Scientist: The target is an HTH HARE-type domain-containing protein: MKLNIPEKYADLYLKALSERKRMLQDKIAEFQREIEDIENHMSALTSIPIFHDNLPTSKSKYQNNSYQEEWPWSRKITYYQELNKQIMTSAEVVDFILSKEPDLDKNKVRSSISAALSNKHRSGDYIKFVDPVTNTAYYGPPEWFINKEQPHLTYVPNDLKKRLVGR

The starting minibinder is: FSFEELAREFKALLGDSRELMPREVRRTSAELERIEREYNAARARGDSEGAREQWAKALDLFIHFMEALILAMQ

The predicted pose of the binder on its target:
């Protein structure tokens, strides 16, 4: 086994990280320009009399980032996605929801979450990755994947990560 | 710093890492080949945005392989 393989490629790694950072900064600037354009269009509409009393206000009850029991299943899944920031199994989502709403019927939650995850996969909102060792299905948004067979390791649980890297 | 330079050095890295992480190297090599094909195709048709997308994918693949390599050496 060769020692210090990462050390041999350290300069290239820094260059790749720097170039990717620059590309992301460019994308952020592009999105900021798009947001500004939308804001300009909104401003133009508020100068039209028929919109004066219908203008959205800052009190639109944006989420306070706490779990809400009245959310649809899809929204609860998205909430867990952003809290956990790792590809997730149906069982993990079910356990999370039951930890927040222990009075719910476990079988109903299981079936509802299974259906919602399947719908997100069919719609293309999620990629489904099946661990070939355990046959466990993991779900996440496409942004968390290099391709349909390779999740980005940043979004992979540690024990699965070691199996994906090793061997 | 170019796609061609990254691809050359990445292939050298994959060769150096084959005994340590044979499955990861195989999967990453296959994906790099796919990215190279799409990059070359975009260049050939004058699609500079498509080529840039493949360049970003190659950078991401390399960065994630380096993270995997560091983890495997723990």
């Amino acid at each position: 086994m060769k020692l210090n393989i990462p050390e041999k490629y350290a300069d290239l790694y820094l260059k790749a990280l720097s170039e990717r950072k620059r590309m992301l900064q460019d994308k952020i600037a592009e999105f900021q320009r798009e947001i500004e354009d939308i804001e300009n269009h909104m401003s133009a509409l508020t100068s039209i009399p028929i919109f004066h009393d219908n203008l959205p206000t800052s009190k639109s009850k944006y989420q306070n980032n706490s779990y809400q029991e009245e959310w649809p299943w899809s929204r609860k899944i998205t909430y867990y996605q952003e809290l956990n920031k790792q590809i997730m199994t149906s069982a993990e989502v079910v356990d999370f929801i039951l930890s927040k709403e222990p009075d719910l019927d476990k079988n109903k939650v299981r079936s509802s979450i299974s259906a919602a995850l399947s719908n997100k996969h069919r719609s293309g909102d999620y990629i489904k990755f099946v661990d070939p060792v355990t046959n466990t299905a993991y779900y996440g948004p496409p942004e968390w994947f290099i391709n349909k067979e390779q999740p980005h390791l940043t979004y992979v649980p540690n024990d699965l990560k070691k199996r994906l890297v090793g061997r | 710093f170019s796609f061609e330079e990254l691809a050359r050095e990445f292939k050298a890295l994959l060769g150096d890492s084959r005994e340590l992480m044979p499955r990861e190297v195989r999967r990453t090599s296959a994906e790099l080949e796919r990215i190279e094909r799409e990059y070359n195709a975009a260049r050939a048709r004058g699609d500079s945005e498509g080529a840039r997308e493949q360049w970003a994918k190659a950078l991401d693949l390399f960065i994630h392989f380096m993270e995997a390599l560091i983890l495997a050496m723990q």

Colleague: All structures and binding outcomes here are computational predictions, not measurements.

Scientist: With the starting binder as the reference, what does F1Y+R34H+I70Y do to predicted affinity?

Colleague: It lowers it. Tyr1 trades packing on target Ala16 for a hydrogen bond to its backbone, His34 loses a faint contact, and Tyr70 adds target Tyr13. These contacts don't explain the decline.

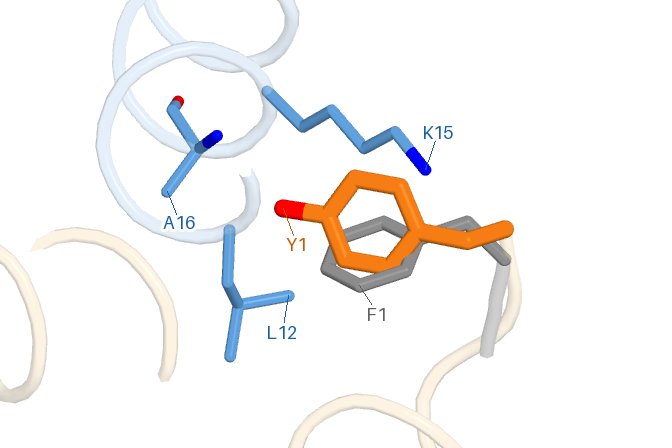
F1Y beside target Leu12, Lys15 and Ala16, with the old side chain gray, the new orange and target residues blue. In every panel, a dashed line is a polar contact in that particular model; the text goes by what most predictions agree on, which may be fewer bonds.

Scientist: Is H64N+M73S predicted to bind more tightly than the reference?

Colleague: No, essentially the same. Asn64 exchanges target His152 for packing on Ile146 and a hydrogen bond to Leu153's backbone, while Ser73 only grazes target Pro6, where methionine packed. Gains and losses may cancel.

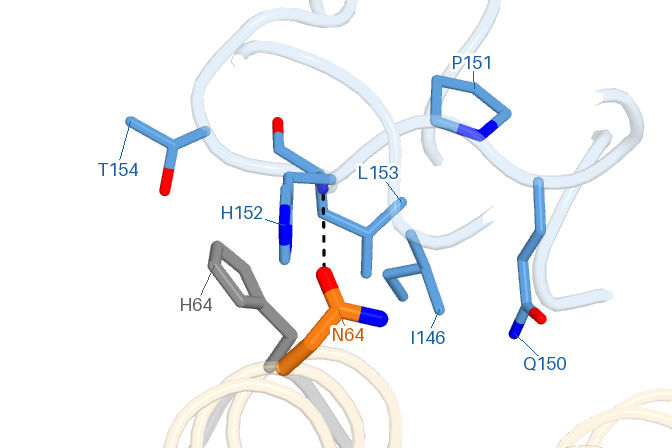
H64N near target Ile146, His152 and Leu153.

Scientist: Would E24A+H64D be expected to raise or lower binding?

Colleague: Neither, most likely. Ala24 loses glancing contacts and Asp64 loses target His152, suggesting that histidine's hydrogen bond contributes little.

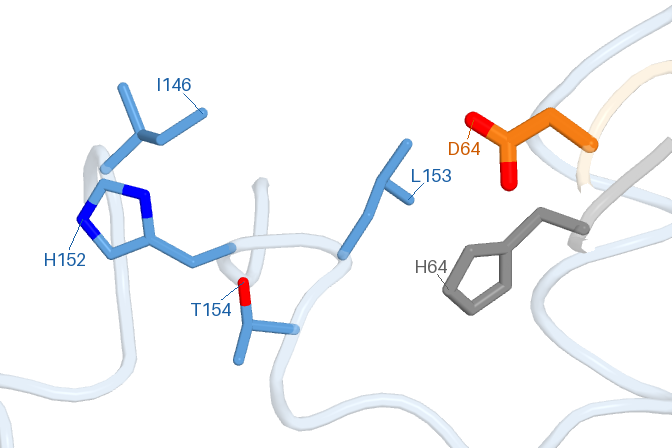
H64D near target Ile146, His152 and Leu153.

Scientist: Is A12W+T28S+L71F likely to hurt the interaction?

Colleague: No, it probably stays the same. Ser28 gains a hydrogen bond to target Gln150, and Phe71 extends from target Lys161 to Lys162 and Val165, without evident benefit. Trp12, like alanine, only brushes target Tyr9.

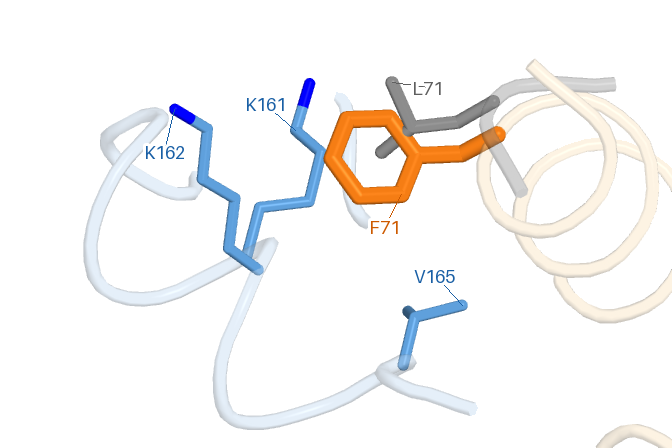
L71F beside target Lys161, Lys162 and Val165.

Scientist: How would you classify the D16N+F62W+L69V mutant?

Colleague: Strongly affinity-reducing, by prediction. In the reference, Asp16 pairs with target Lys8, Phe62 rests on target Leu12, Tyr13 and Ala16, and Leu69 covers target Ile5 and Pro6. The mutant cannot be placed reliably, so its contacts are unknown.

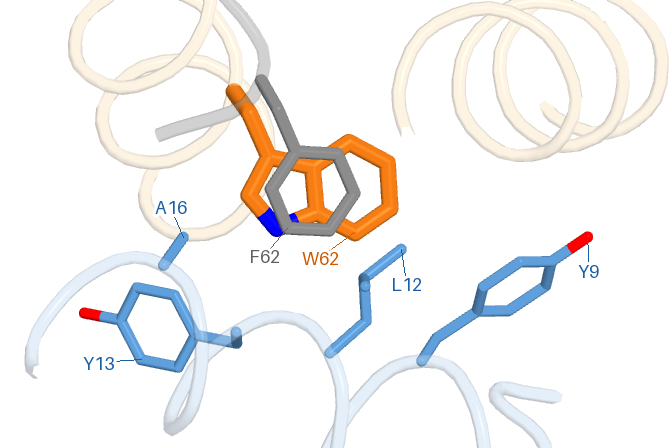
F62W with target Tyr9, Leu12, Tyr13 and Ala16.

Scientist: Is E24F+H64N a predicted gain in affinity?

Colleague: Yes, and it becomes the reference. Where glutamate only skimmed the surface, Phe24 lies against target Leu153 and Val165. Asn64 leaves target His152 for Ile146 and Leu153, bonding to the latter's backbone. Since H64N gave no gain alongside M73S, covering that hydrophobic patch with phenylalanine plausibly helps, though the swaps may cooperate.

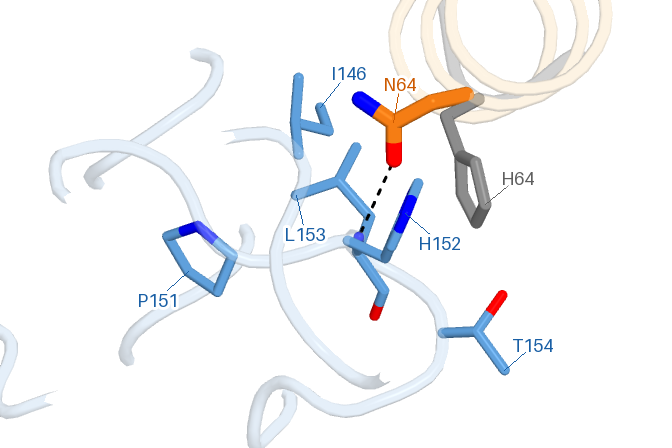
H64N among target Ile146, His152 and Leu153.

Scientist: What does N64D+E67V+I70L do to modelled affinity?

Colleague: It lowers it sharply. Asp64 keeps the bond to target Leu153, but Val67 cannot replace glutamate's hydrogen bond to target Thr154 or salt bridge to Lys161. Leu70 loses packing on target Leu3. The lost polar contacts are plausible causes, though no swap is isolated.

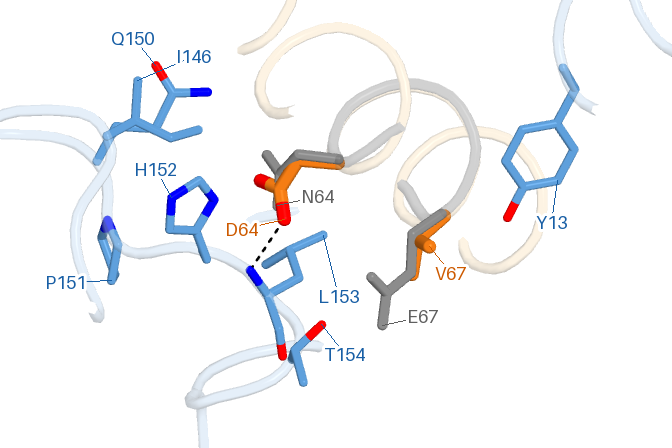
N64D and E67V near target Tyr13, His152, Leu153 and Thr154.

Scientist: Is R23E+R27Q+L71F predicted to bind more tightly than the reference?

Colleague: Yes, and all three swaps carry forward. Unlike arginine, Glu23 engages target Arg167, through packing and a backbone-to-backbone hydrogen bond. Gln27 loosens from target Gln150, which binder Thr28 now bonds, and Phe71 keeps leucine's partners. Removing positive charge near the target's arginine may help.

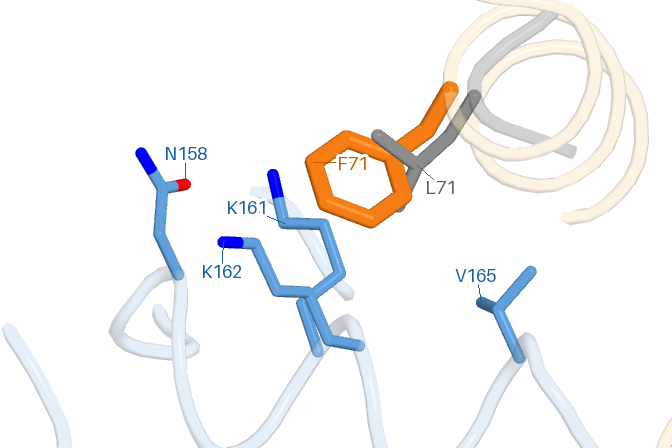
L71F among target Asn158, Lys161, Lys162 and Val165.

Scientist: Would D60S+A68T+I70L be expected to raise or lower binding?

Colleague: Lower it, most likely by a lot. Ser60 forfeits the salt bridge to target Arg20, Thr68 presses on target Leu153 and Val165, which alanine hardly reached, and Leu70 shifts from target Tyr13 to Pro6. The backbone bond to target Arg167 also goes. Lost charge pairing and crowding could both contribute.

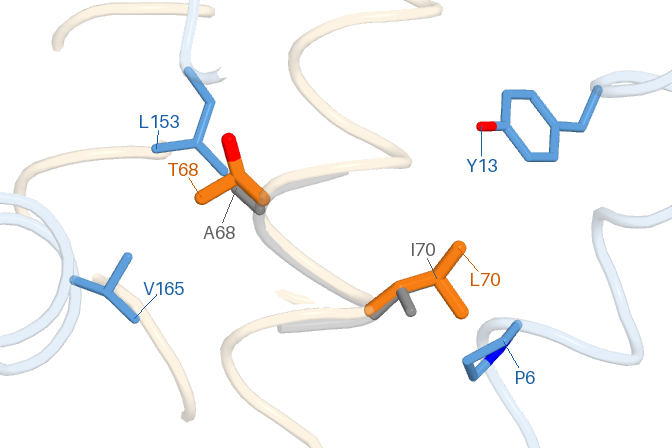
I70L and A68T with target Pro6, Tyr13, Leu153 and Val165.

Scientist: Is A12P+R52I+A68P likely to hurt the interaction?

Colleague: Yes, the predicted damage is large. Ile52 loses arginine's packing on target Met23, and Pro12 loses a faint contact. Pro68 gains packing on target Leu153 and Val165, but both prolines sit in binder helices, which they probably distort by removing backbone hydrogen bonds.

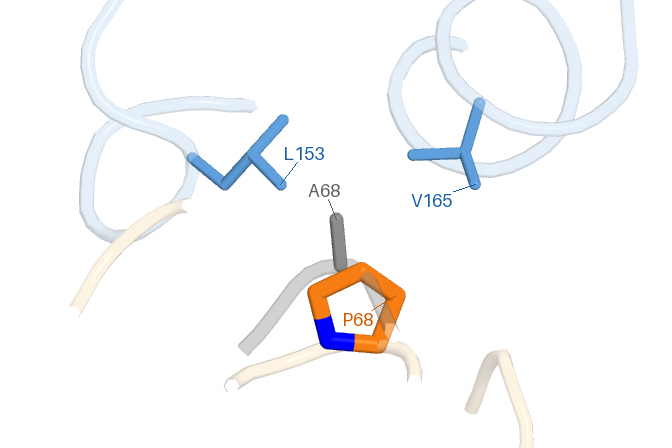
A68P beside target Leu153 and Val165.

Scientist: How would you classify the L6F+L13V mutant?

Colleague: Neutral, by prediction. Phe6 still meets target Leu12, and Val13 stays against target Tyr9, though without the backbone hydrogen bond. This edge seems to accept other hydrophobic shapes.

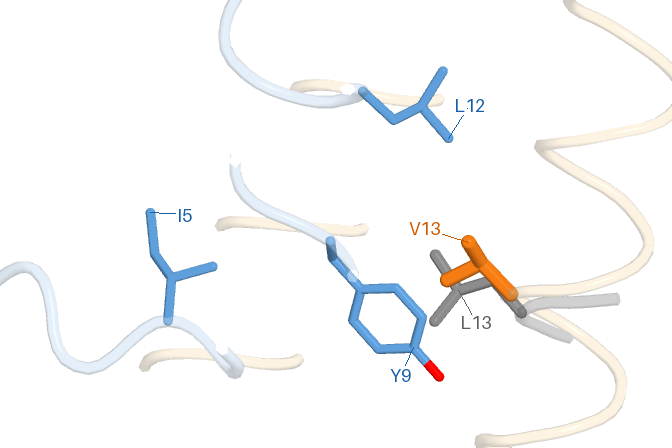
L13V near target Ile5, Tyr9 and Leu12.

Scientist: Is E19G+F71L+M73S a predicted gain in affinity?

Colleague: No, it is about unchanged. Binder position 19 has no lasting contact either way, Leu71 keeps target Lys161 and Val165 while dropping Lys162, and Ser73 leaves target Pro6. So the ring at 71 probably wasn't the main source of the earlier gain.

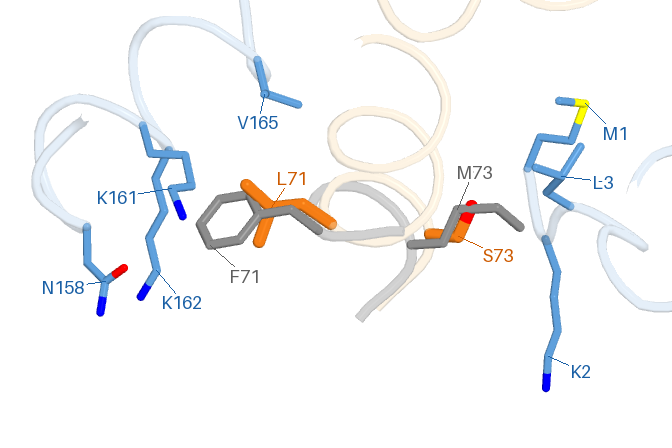
F71L and M73S with target Leu3, Lys161, Lys162 and Val165.

Scientist: What does E9R+F24R+M73S do to computed affinity?

Colleague: It lowers it. Arg9 adds a salt bridge to target Asp11, but Arg24 loses phenylalanine's packing on target Leu153, and Ser73 loosens from target Pro6. M73S appeared in neutral mutants, so suspicion falls on placing a charge at the hydrophobic patch.

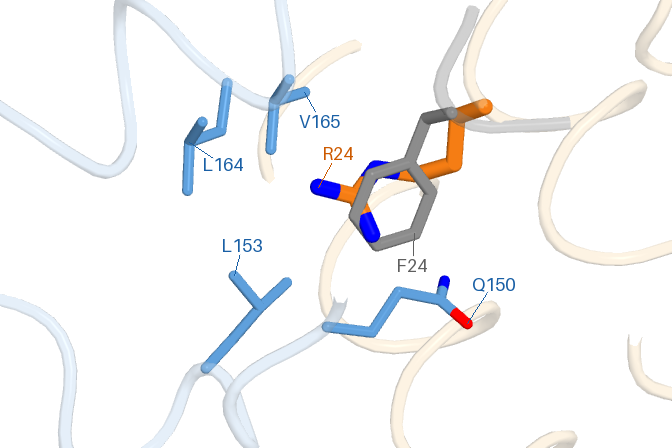
F24R near target Gln150, Leu153, Leu164 and Val165.

Scientist: Is R34I+F62W predicted to bind more tightly than the reference?

Colleague: No, far more weakly. Ile34 loses only a light touch on target Asn147. Trp62 keeps phenylalanine's partners and adds target Tyr9, but other binder contacts with target Lys15 and Glu19 disappear. Both mutants containing F62W fare badly, suggesting the larger ring disturbs the fit.

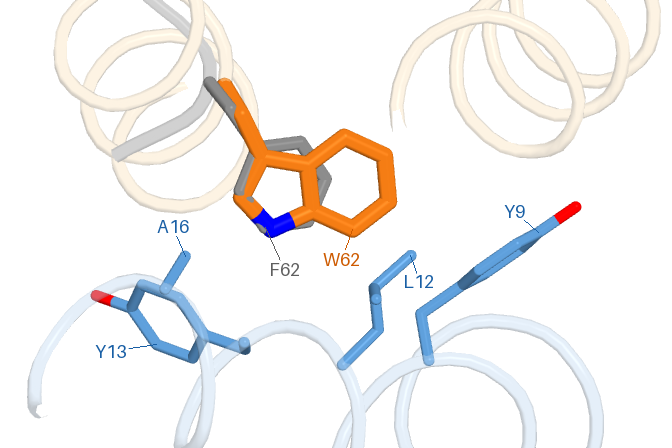
F62W among target Tyr9, Leu12, Tyr13 and Ala16.

Scientist: Would E9Q+A56G be expected to raise or lower binding?

Colleague: Probably neither. Gln9 lies against target Leu12 as glutamate did, so that charge looks dispensable. Gly56 gives up most contact with target Met23 at no apparent cost.

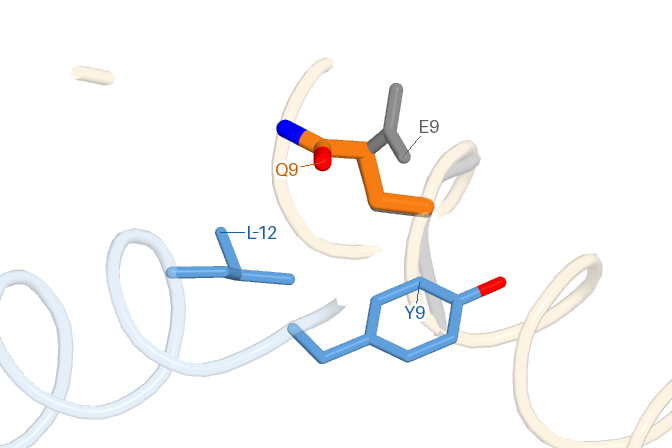
E9Q beside target Tyr9 and Leu12.

Scientist: Is E5W+M66W+I70K likely to hurt the interaction?

Colleague: No, it should hold steady. Trp5 replaces a salt bridge to target Lys15 with packing. Trp66 spreads beyond target Tyr13 to Pro6, Tyr9 and Ala10, perhaps compensating as Lys70 leaves that same Tyr13.

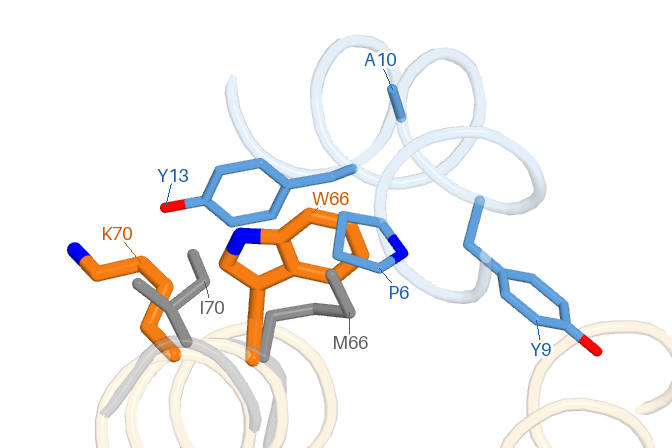
M66W and I70K with target Pro6, Tyr9, Ala10 and Tyr13.

Scientist: How would you classify the W55F+A56G mutant?

Colleague: Predicted neutral. Phe55 loses tryptophan's hydrogen bond to target Glu19 but still covers it and Met23. As Gly56 withdraws from target Met23, binder Leu59 reaches it, possibly filling in.

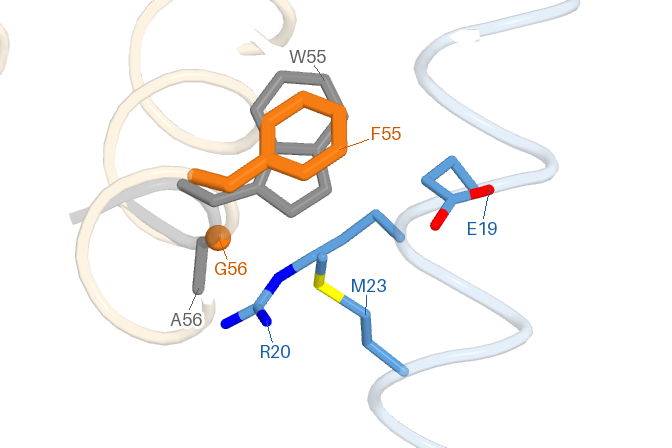
W55F and A56G near target Glu19, Arg20 and Met23.

Scientist: Which design is best overall?

Colleague: The one carrying R23E+E24F+R27Q+H64N+L71F, predicted to bind far better than the start, with a confidently modelled interface: FSFEELAREFKALLGDSRELMPEFVRQTSAELERIEREYNAARARGDSEGAREQWAKALDLFINFMEALIFAMQ

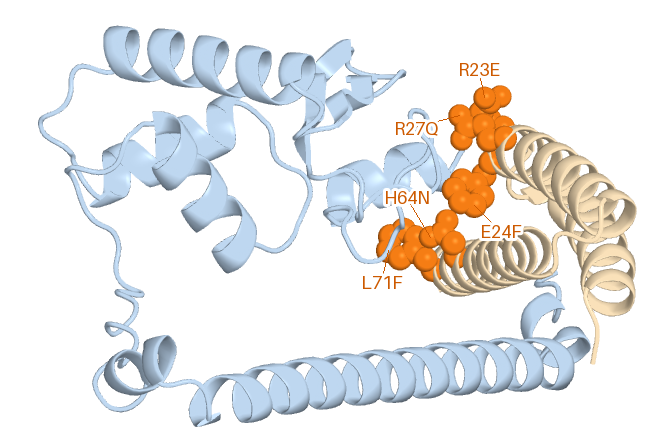
The final complex, with the target pale blue, the binder pale orange and side chains that differ from the start as orange spheres.

Scientist: What does this target want from a binder?

Colleague: The predictions favor a hydrophobic face on the binder's third helix, with Leu59, Phe62 and Ile63 against the target helix running through Leu12 to Arg20. Acidic side chains flank it: binder Asp60 pairs with target Arg20, and binder Glu67 with target Lys161 and Thr154.

Around target Leu153, they favor a hydrophobic ring at binder position 24 together with Asn64, which bonds to the target's backbone. Binder Glu23 and Gln27 are jointly preferred to arginines, and either leucine or phenylalanine serves at 71. Binder positions 6, 13, 55, 56 and 73 appear tolerant.

They argue against helical prolines, tryptophan at 62, arginine at 24 and removing the acids at 60 or 67. Leucine at 70 accompanied both acid losses and may share the blame. Because the swaps came in groups, each of these preferences remains an inference.